# Tuning a nanobody against ribosomal protein uL24

The target is uL24, a protein of the large ribosomal subunit, here from the archaeal group Methanonatronarchaeia. The sequence used may cover just one domain of it.

The binding site combines a helical stretch, where lysines sit beside a methionine and a phenylalanine, with strands and a loop rich in acidic residues.

Target sequence: MTKQPRKQRKNRSNAPLHKRQKFMGANLSKKMQEKFDKKTMPVRVGDEVEVVRGDYKGEKGEVTEVDMKNERIAIEGVTIRKSDESQEPAYIHPSNIKIIDLDTSDRMRVKKLER

Starting nanobody (VHH): QVQLVESGGGLVQAGGSLRLSCAASGRIDDDTSMGWFRQAPGKERESVAAIRWSSGRTHYADSVKGRFTISRDNSKNTVYLQMNSLKPEDTAVYYCAASEILLLRRESDVDYWGQGTQVTVSS

The predicted pose of the binder on its target:
């Protein structure tokens, strides 16, 4: 019984094929979940979201940045005021938001919603 | 369920102004968007302008930006479309529309339609 080193290396590269990309999925609002029969969607710049947990709970706004590397988003109007009076985004993890309006101008996104 | 009633259409000279109104009856909540679509003869119905009820966030078609302004009066459950600098190309039936969940960008986003009001812009 012969072990093939090259086949073992290929099997390690292929298994398991959970792509280790960062997932920016956020829950849809209840009404959207009912309408589209879908619980989550990847959040994009231009979507409107509501923060559902944390220090900024209840804040709503348009997503202005999506940082897939750090798994966080920036929301218009949700900022940290620094002592020098400058403002930085208060970055929020997608698990702490819900999507309350989707940008439907992208046909491929709409196609995924309706599957 | 929501019923929508438009008013304010009519005939106007190019360069003129009209103000459309749409009164909603029924349940209007924070997630609701209202707005206007238009359909010229032989063409598909297209988005004109929309407003999110709670936030006031708006959308405008490129062809009307700077000339049309959408606004809302929460106390009357009414949206208005102020149409300035009208052109013959703006001639269409204008439909009030509402969505329970989405800012109205596409016809498929619409949950409720009004009956429509004719706007005619003469040269």

Every structure and binding outcome here comes from prediction, and nothing has been measured. Residues are numbered sequentially along each chain, rather than by an antibody scheme.

In the starting model, all three of the nanobody's binding loops reach the target. D29 and D31 in CDR1 pair with target K31, while R52 and R57 in CDR2 meet the acidic surface around target E48. CDR3 spans the helical patch at target K31, M32, K35 and F36 and the segment from target D101 to T104. Each round makes one mutation in the incumbent, the best design so far, and is judged against it.

## Round 1: L103R

L103R, in CDR3, is predicted to be highly damaging, and the starting design stays. Binder L103 hydrogen-bonds to target D101 through its backbone; with arginine, the complex cannot be modelled reliably. An arginine might seem suited to this acidic neighbourhood, and could in principle make the same backbone bond, so the contacts do not explain the loss.

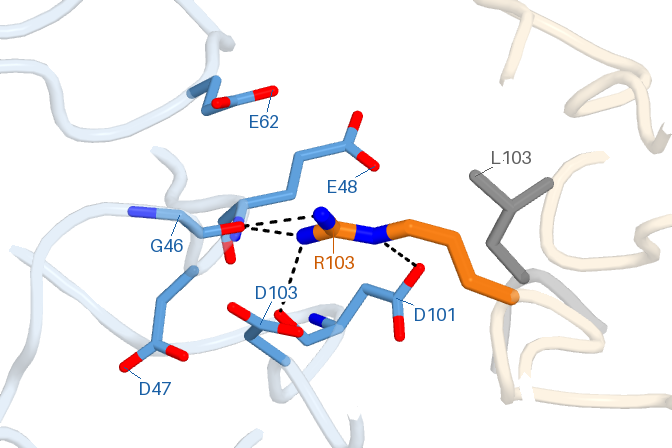
L103R, with the old side chain in gray, the new one in orange and target residues, including E48, E62, D101 and D103, in blue. In every panel, a dashed line is a polar contact in that particular model; a bond that most other predictions lack is treated as absent in the text.

## Round 2: S99G

The CDR3 mutation S99G outperforms the starting design in silico and becomes the incumbent. Neither serine nor glycine keeps a steady contact with the target here. The gains appear further along the loop, where binder L102 now rests against target M32 and F36, and binder R106 forms a salt bridge with target E114. Glycine's backbone freedom may let CDR3 settle into a better fit.

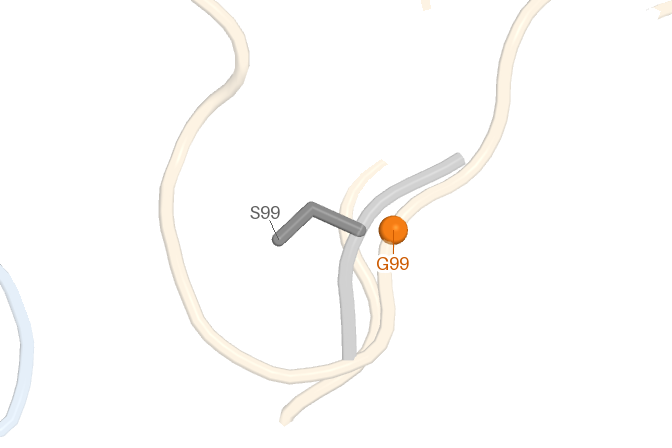
S99G on the binder, with no target residue near enough to draw.

## Round 3: S108D

S108D, also in CDR3, is predicted to be tolerated, with no real gain, and is not kept. The serine only grazes target K35, while the aspartate lies near target E114. Neighbouring negative charges tend to repel, but any cost here seems too small to matter.

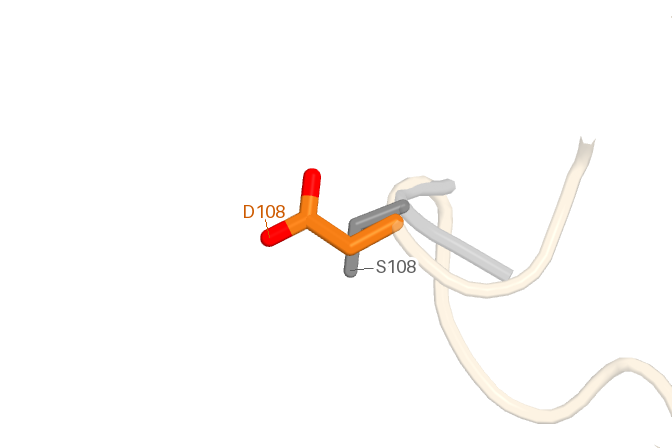
S108D on the binder, with no target residue within drawing distance.

## Round 4: D111P

With D111P, near the end of CDR3, predicted affinity falls sharply, and the mutation is dropped. Binder D111 pairs with target K35 in the starting design but has no steady partner in the incumbent. The proline variant has no dependable binding arrangement. Direct contacts do not account for this, though the aspartate may support the loop's shape.

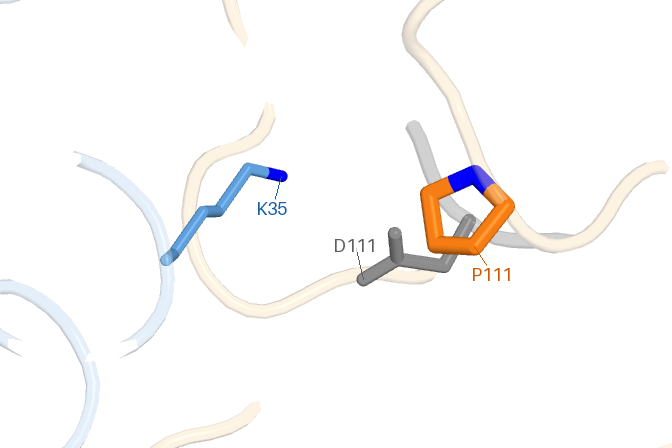
D111P beside target K35, with the variant laid onto the earlier design's pose.

## Round 5: I101V

The I101V variant is expected to be a much weaker binder, so isoleucine stays. This CDR3 residue lies against target K31, M32 and K35, where the methionine and the lysines' carbon chains offer a greasy surface. With valine, just one carbon smaller, the nanobody's placement becomes uncertain. The patch seems to demand a close match in size and shape.

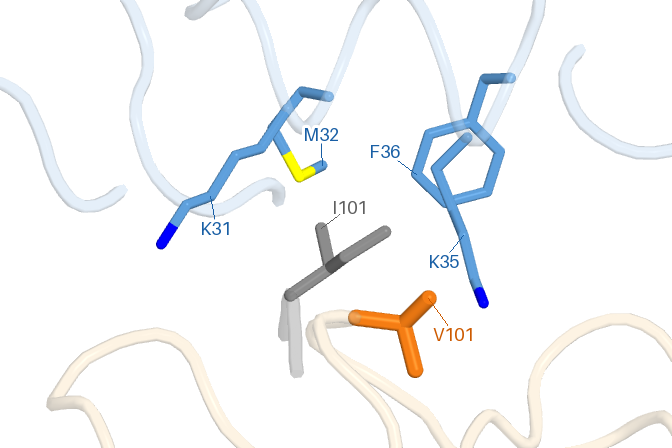
I101V next to target K31, M32, K35 and F36.

## Round 6: D29S

In CDR1, D29S is expected to hurt and is set aside. The aspartate forms a salt bridge with target K31, whereas serine only brushes that lysine. A short, neutral hydroxyl group cannot offer the same attraction to a positive charge, which probably explains the decline.

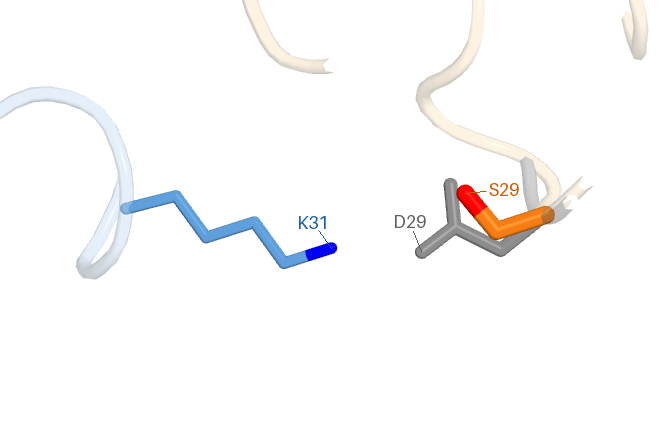
D29S alongside target K31.

## Round 7: L102F

With L102F in CDR3, predicted affinity rises substantially, and the mutation joins S99G in the incumbent. The leucine contacts target M32, F36 and D101. Phenylalanine keeps M32 and F36 and trades D101 for target L102 and T104. Its broad, flat ring probably fills the space between helix and loop more fully.

Nearby contacts shift too. The backbone of binder E100 gains a hydrogen bond to target K31, and binder R106 exchanges its salt bridge with target E114 for a hydrogen bond to the backbone of target T104.

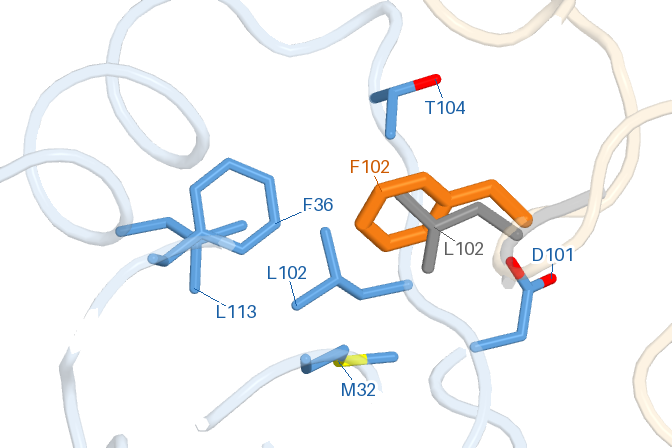
L102F among target M32, F36, D101, L102, T104 and L113.

## Round 8: D109A

D109A underperforms badly in silico, leaving the incumbent unchanged. This CDR3 aspartate sits against target T104 and hydrogen-bonds to it, and the alanine variant yields no trustworthy complex. A methyl side chain cannot accept a hydrogen bond, so the mutation plausibly removes an anchor on the target's loop.

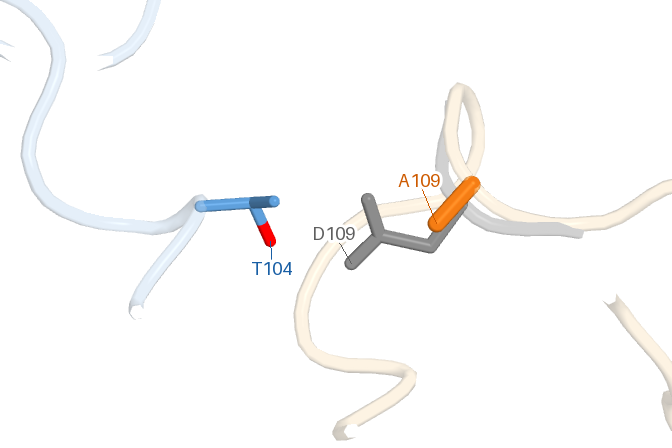
D109A near target T104, with the variant superimposed on the earlier design's pose.

## Round 9: I101L

I101L is predicted to be damaging and is not carried forward. Leucine retains the contacts with target K31, M32 and K35 and even reaches F36, but binder E100 loses its backbone hydrogen bond to target K31. Moving the side chain's branch point may nudge the adjacent backbone out of place. Touching more residues need not mean fitting better.

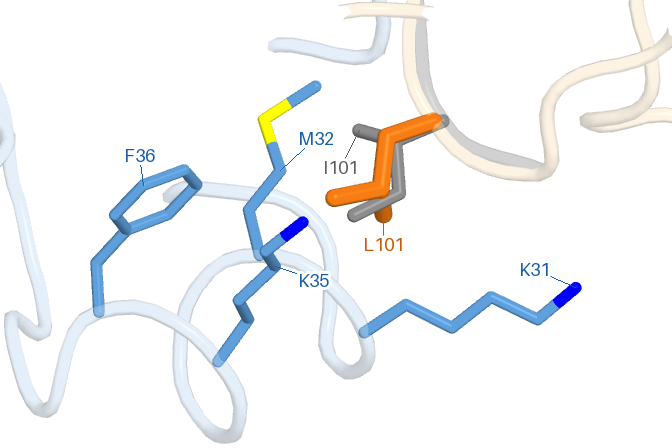
I101L against target K31, M32, K35 and F36.

## Round 10: R105L

The CDR3 mutation R105L is expected to hurt severely, and arginine remains. Binder R105 forms salt bridges with target D101 and D103, leans on the latter, and hydrogen-bonds to the backbone of target L102. With leucine, no convincing binding mode emerges. A hydrocarbon side chain supplies neither charge nor hydrogen-bond donors, both of which this acidic segment appears to need.

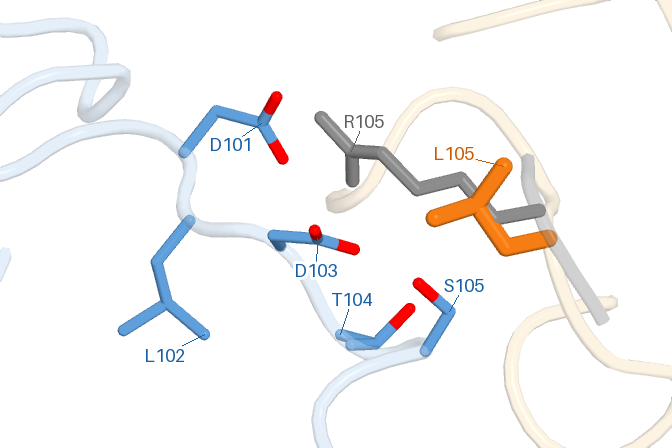
R105L by target residues D101 to S105, with the variant laid onto the earlier design's pose.

## Round 11: I101F

Predicted affinity falls steeply with I101F, which is discarded. Isoleucine's fit against target K31, M32 and K35 gives way to an unreliable complex. Valine, leucine and phenylalanine are all hydrophobic, yet all do worse, suggesting that this spot selects for isoleucine's particular length and branching.

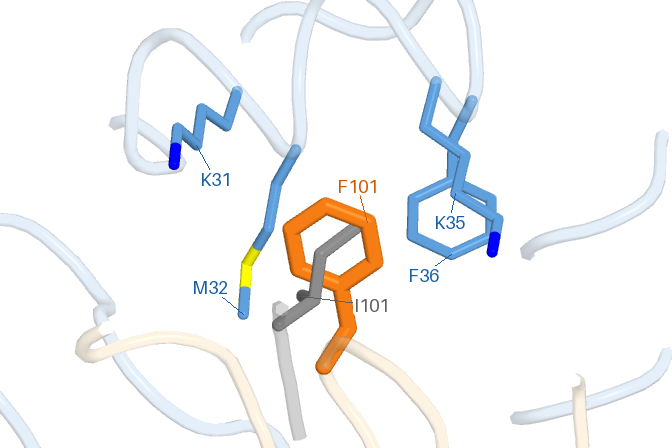
I101F facing target K31, M32, K35 and F36.

## Round 12: F102M

F102M is expected to give a far weaker binder, so the incumbent stands. The phenylalanine nestles among target M32, F36, L102 and T104, while the methionine variant cannot be placed with any certainty. Methionine is greasy too, but its slim, flexible chain is probably a poor substitute for a rigid ring.

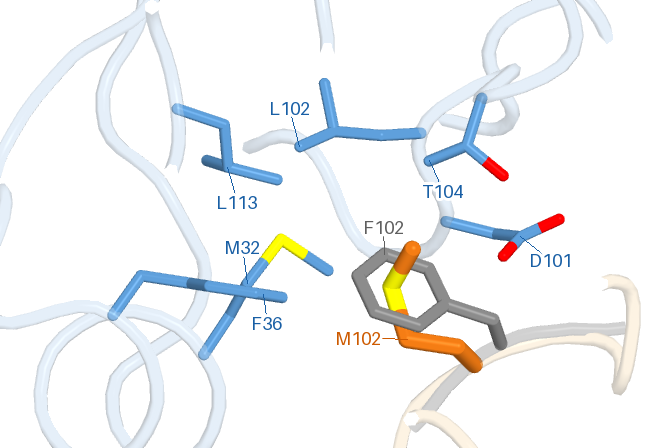
F102M with target M32, F36, D101, L102, T104 and L113.

## Round 13: R106S

R106S, in CDR3, underperforms in silico and is left behind. Arginine lies along target T104 and V110 and hydrogen-bonds to the T104 backbone, whereas serine hardly reaches that threonine. Binder R105 also loses its salt bridge with target D103, so the long side chain may help hold its neighbour in position.

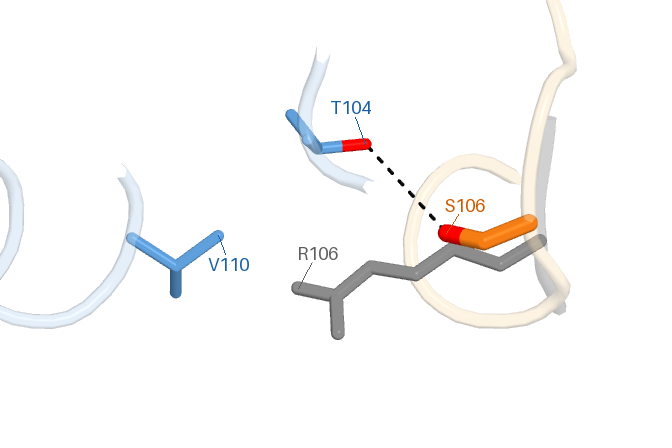
R106S near target T104 and V110.

## Round 14: D31E

The CDR1 mutation D31E leaves predicted affinity essentially unchanged, and the incumbent keeps its aspartate. That residue presses against target K31 and forms a salt bridge with it. Glutamate makes only glancing contact with target S29, K31 and I100. Keeping a negative charge near the lysine may be enough, even without a close pairing.

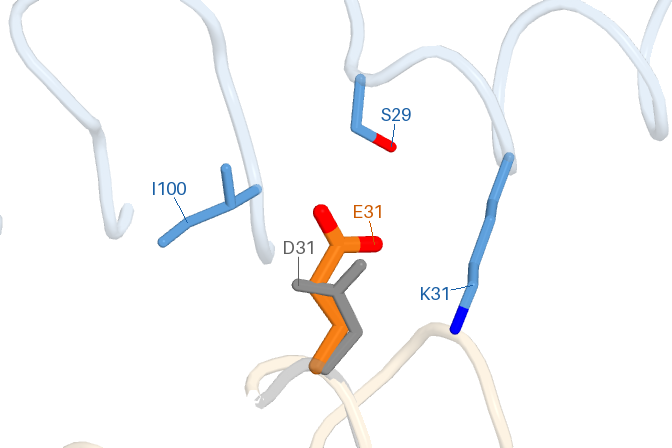
D31E beside target S29, K31 and I100.

## Round 15: R105H

R105H is predicted to be very damaging and is rejected. Where arginine engages target D101, D103 and the backbone of target L102, histidine leaves the complex poorly defined. Histidine can hydrogen-bond, but it is shorter and mostly uncharged at neutral pH. Together with R105L, this suggests a need for reach and positive charge.

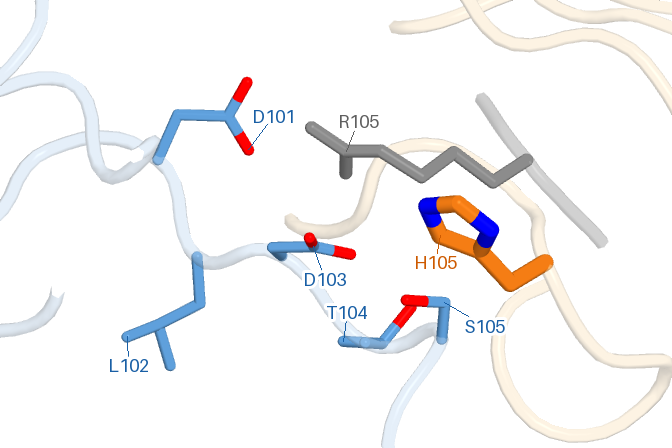
R105H alongside target residues D101 to S105.

## Round 16: D111G

The D111G variant underperforms by a wide margin in silico and is not adopted. Neither residue holds a steady contact with the target. Elsewhere, however, binder D30 loses a salt bridge with target K60, and binder E100 loses its backbone bond to target K31. Since both rigid proline and flexible glycine fare badly, the aspartate may help organise the binding loops.

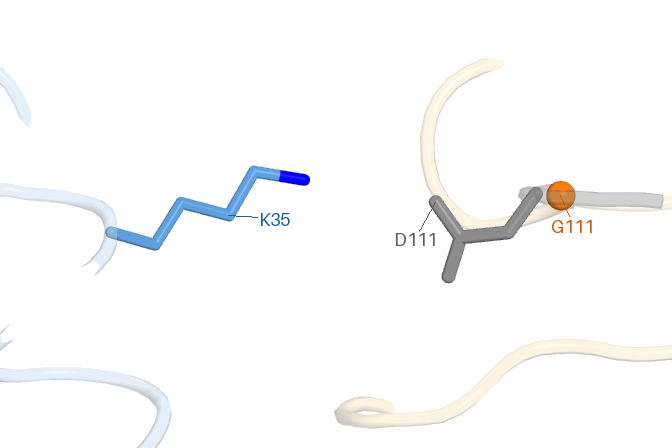
D111G near target K35.

## Round 17: D31N

D31N is expected to hurt greatly, and aspartate is retained. Asparagine has nearly the same shape but cannot form the salt bridge with target K31, and the variant has no well-defined placement. Since glutamate is tolerated here, charge appears to matter more than exact size.

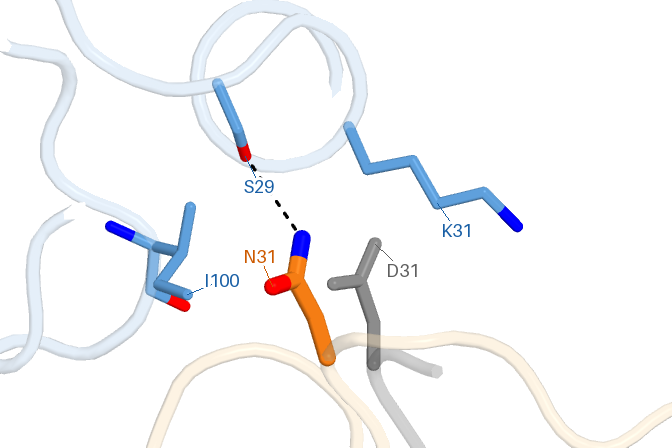
D31N next to target S29, K31 and I100.

## Round 18: F102E

With F102E, predicted affinity falls a long way, and phenylalanine stays. The ring's contacts with target M32, F36, L102 and T104 give way to an uncertain complex. Burying a carboxylate in this largely nonpolar patch would strip away its water with little compensation, a likely reason for the loss.

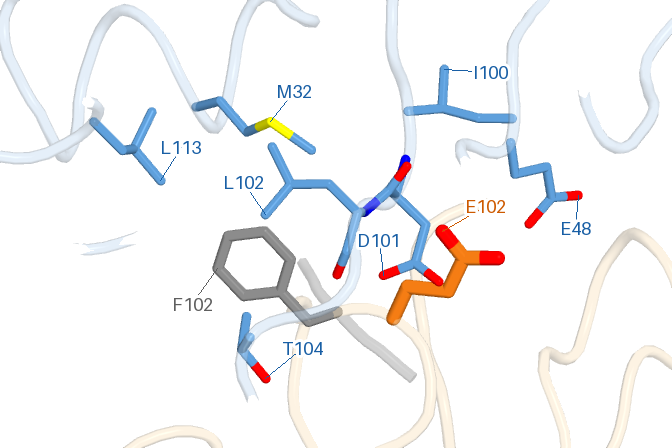
F102E laid onto the earlier design's pose, with target residues including M32, D101, L102 and T104.

## The final design

The best design carries S99G and L102F, and is expected to be a much stronger binder than the starting nanobody. Its interface is modelled with confidence.

Final sequence: QVQLVESGGGLVQAGGSLRLSCAASGRIDDDTSMGWFRQAPGKERESVAAIRWSSGRTHYADSVKGRFTISRDNSKNTVYLQMNSLKPEDTAVYYCAAGEIFLLRRESDVDYWGQGTQVTVSS

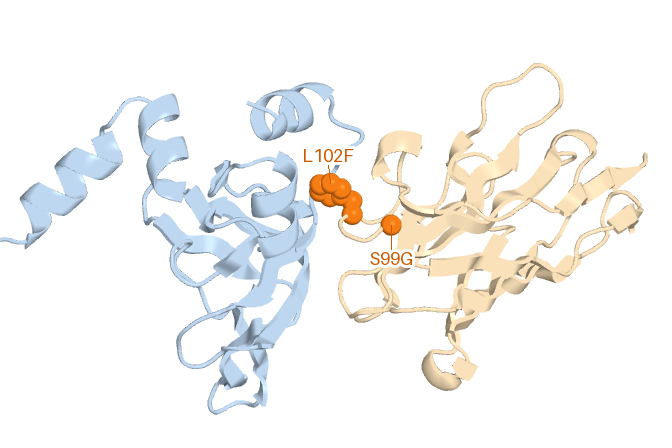
The whole final complex, with the target in pale blue, the binder in pale orange and the S99G and L102F positions as orange spheres.

## What this target wants from a binder

The predictions favor a closely fitted hydrophobic centre in CDR3: isoleucine at binder position 101 against target K31, M32 and K35, and phenylalanine at binder position 102 among target M32, F36, L102 and T104. Glycine at binder position 99 seems to help indirectly.

Around that centre, they favor complementary charges and hydrogen bonds. Binder R105 meets target D101 and D103, while binder R106 and D109 hold target T104. Acidic side chains at binder positions 29 and 31 suit target K31, with either aspartate or glutamate serving at 31. Binder D30 pairs with target K60, and binder R52 and R57 with the acidic strands, though no mutation tests their importance.

The predictions argue against reshaping binder I101, replacing the F102 ring with a flexible or charged chain, or neutralising binder D29, D31, R105, R106 or D109. They also favor keeping binder L103 and D111, whose side chains seem to matter more than their direct contacts suggest.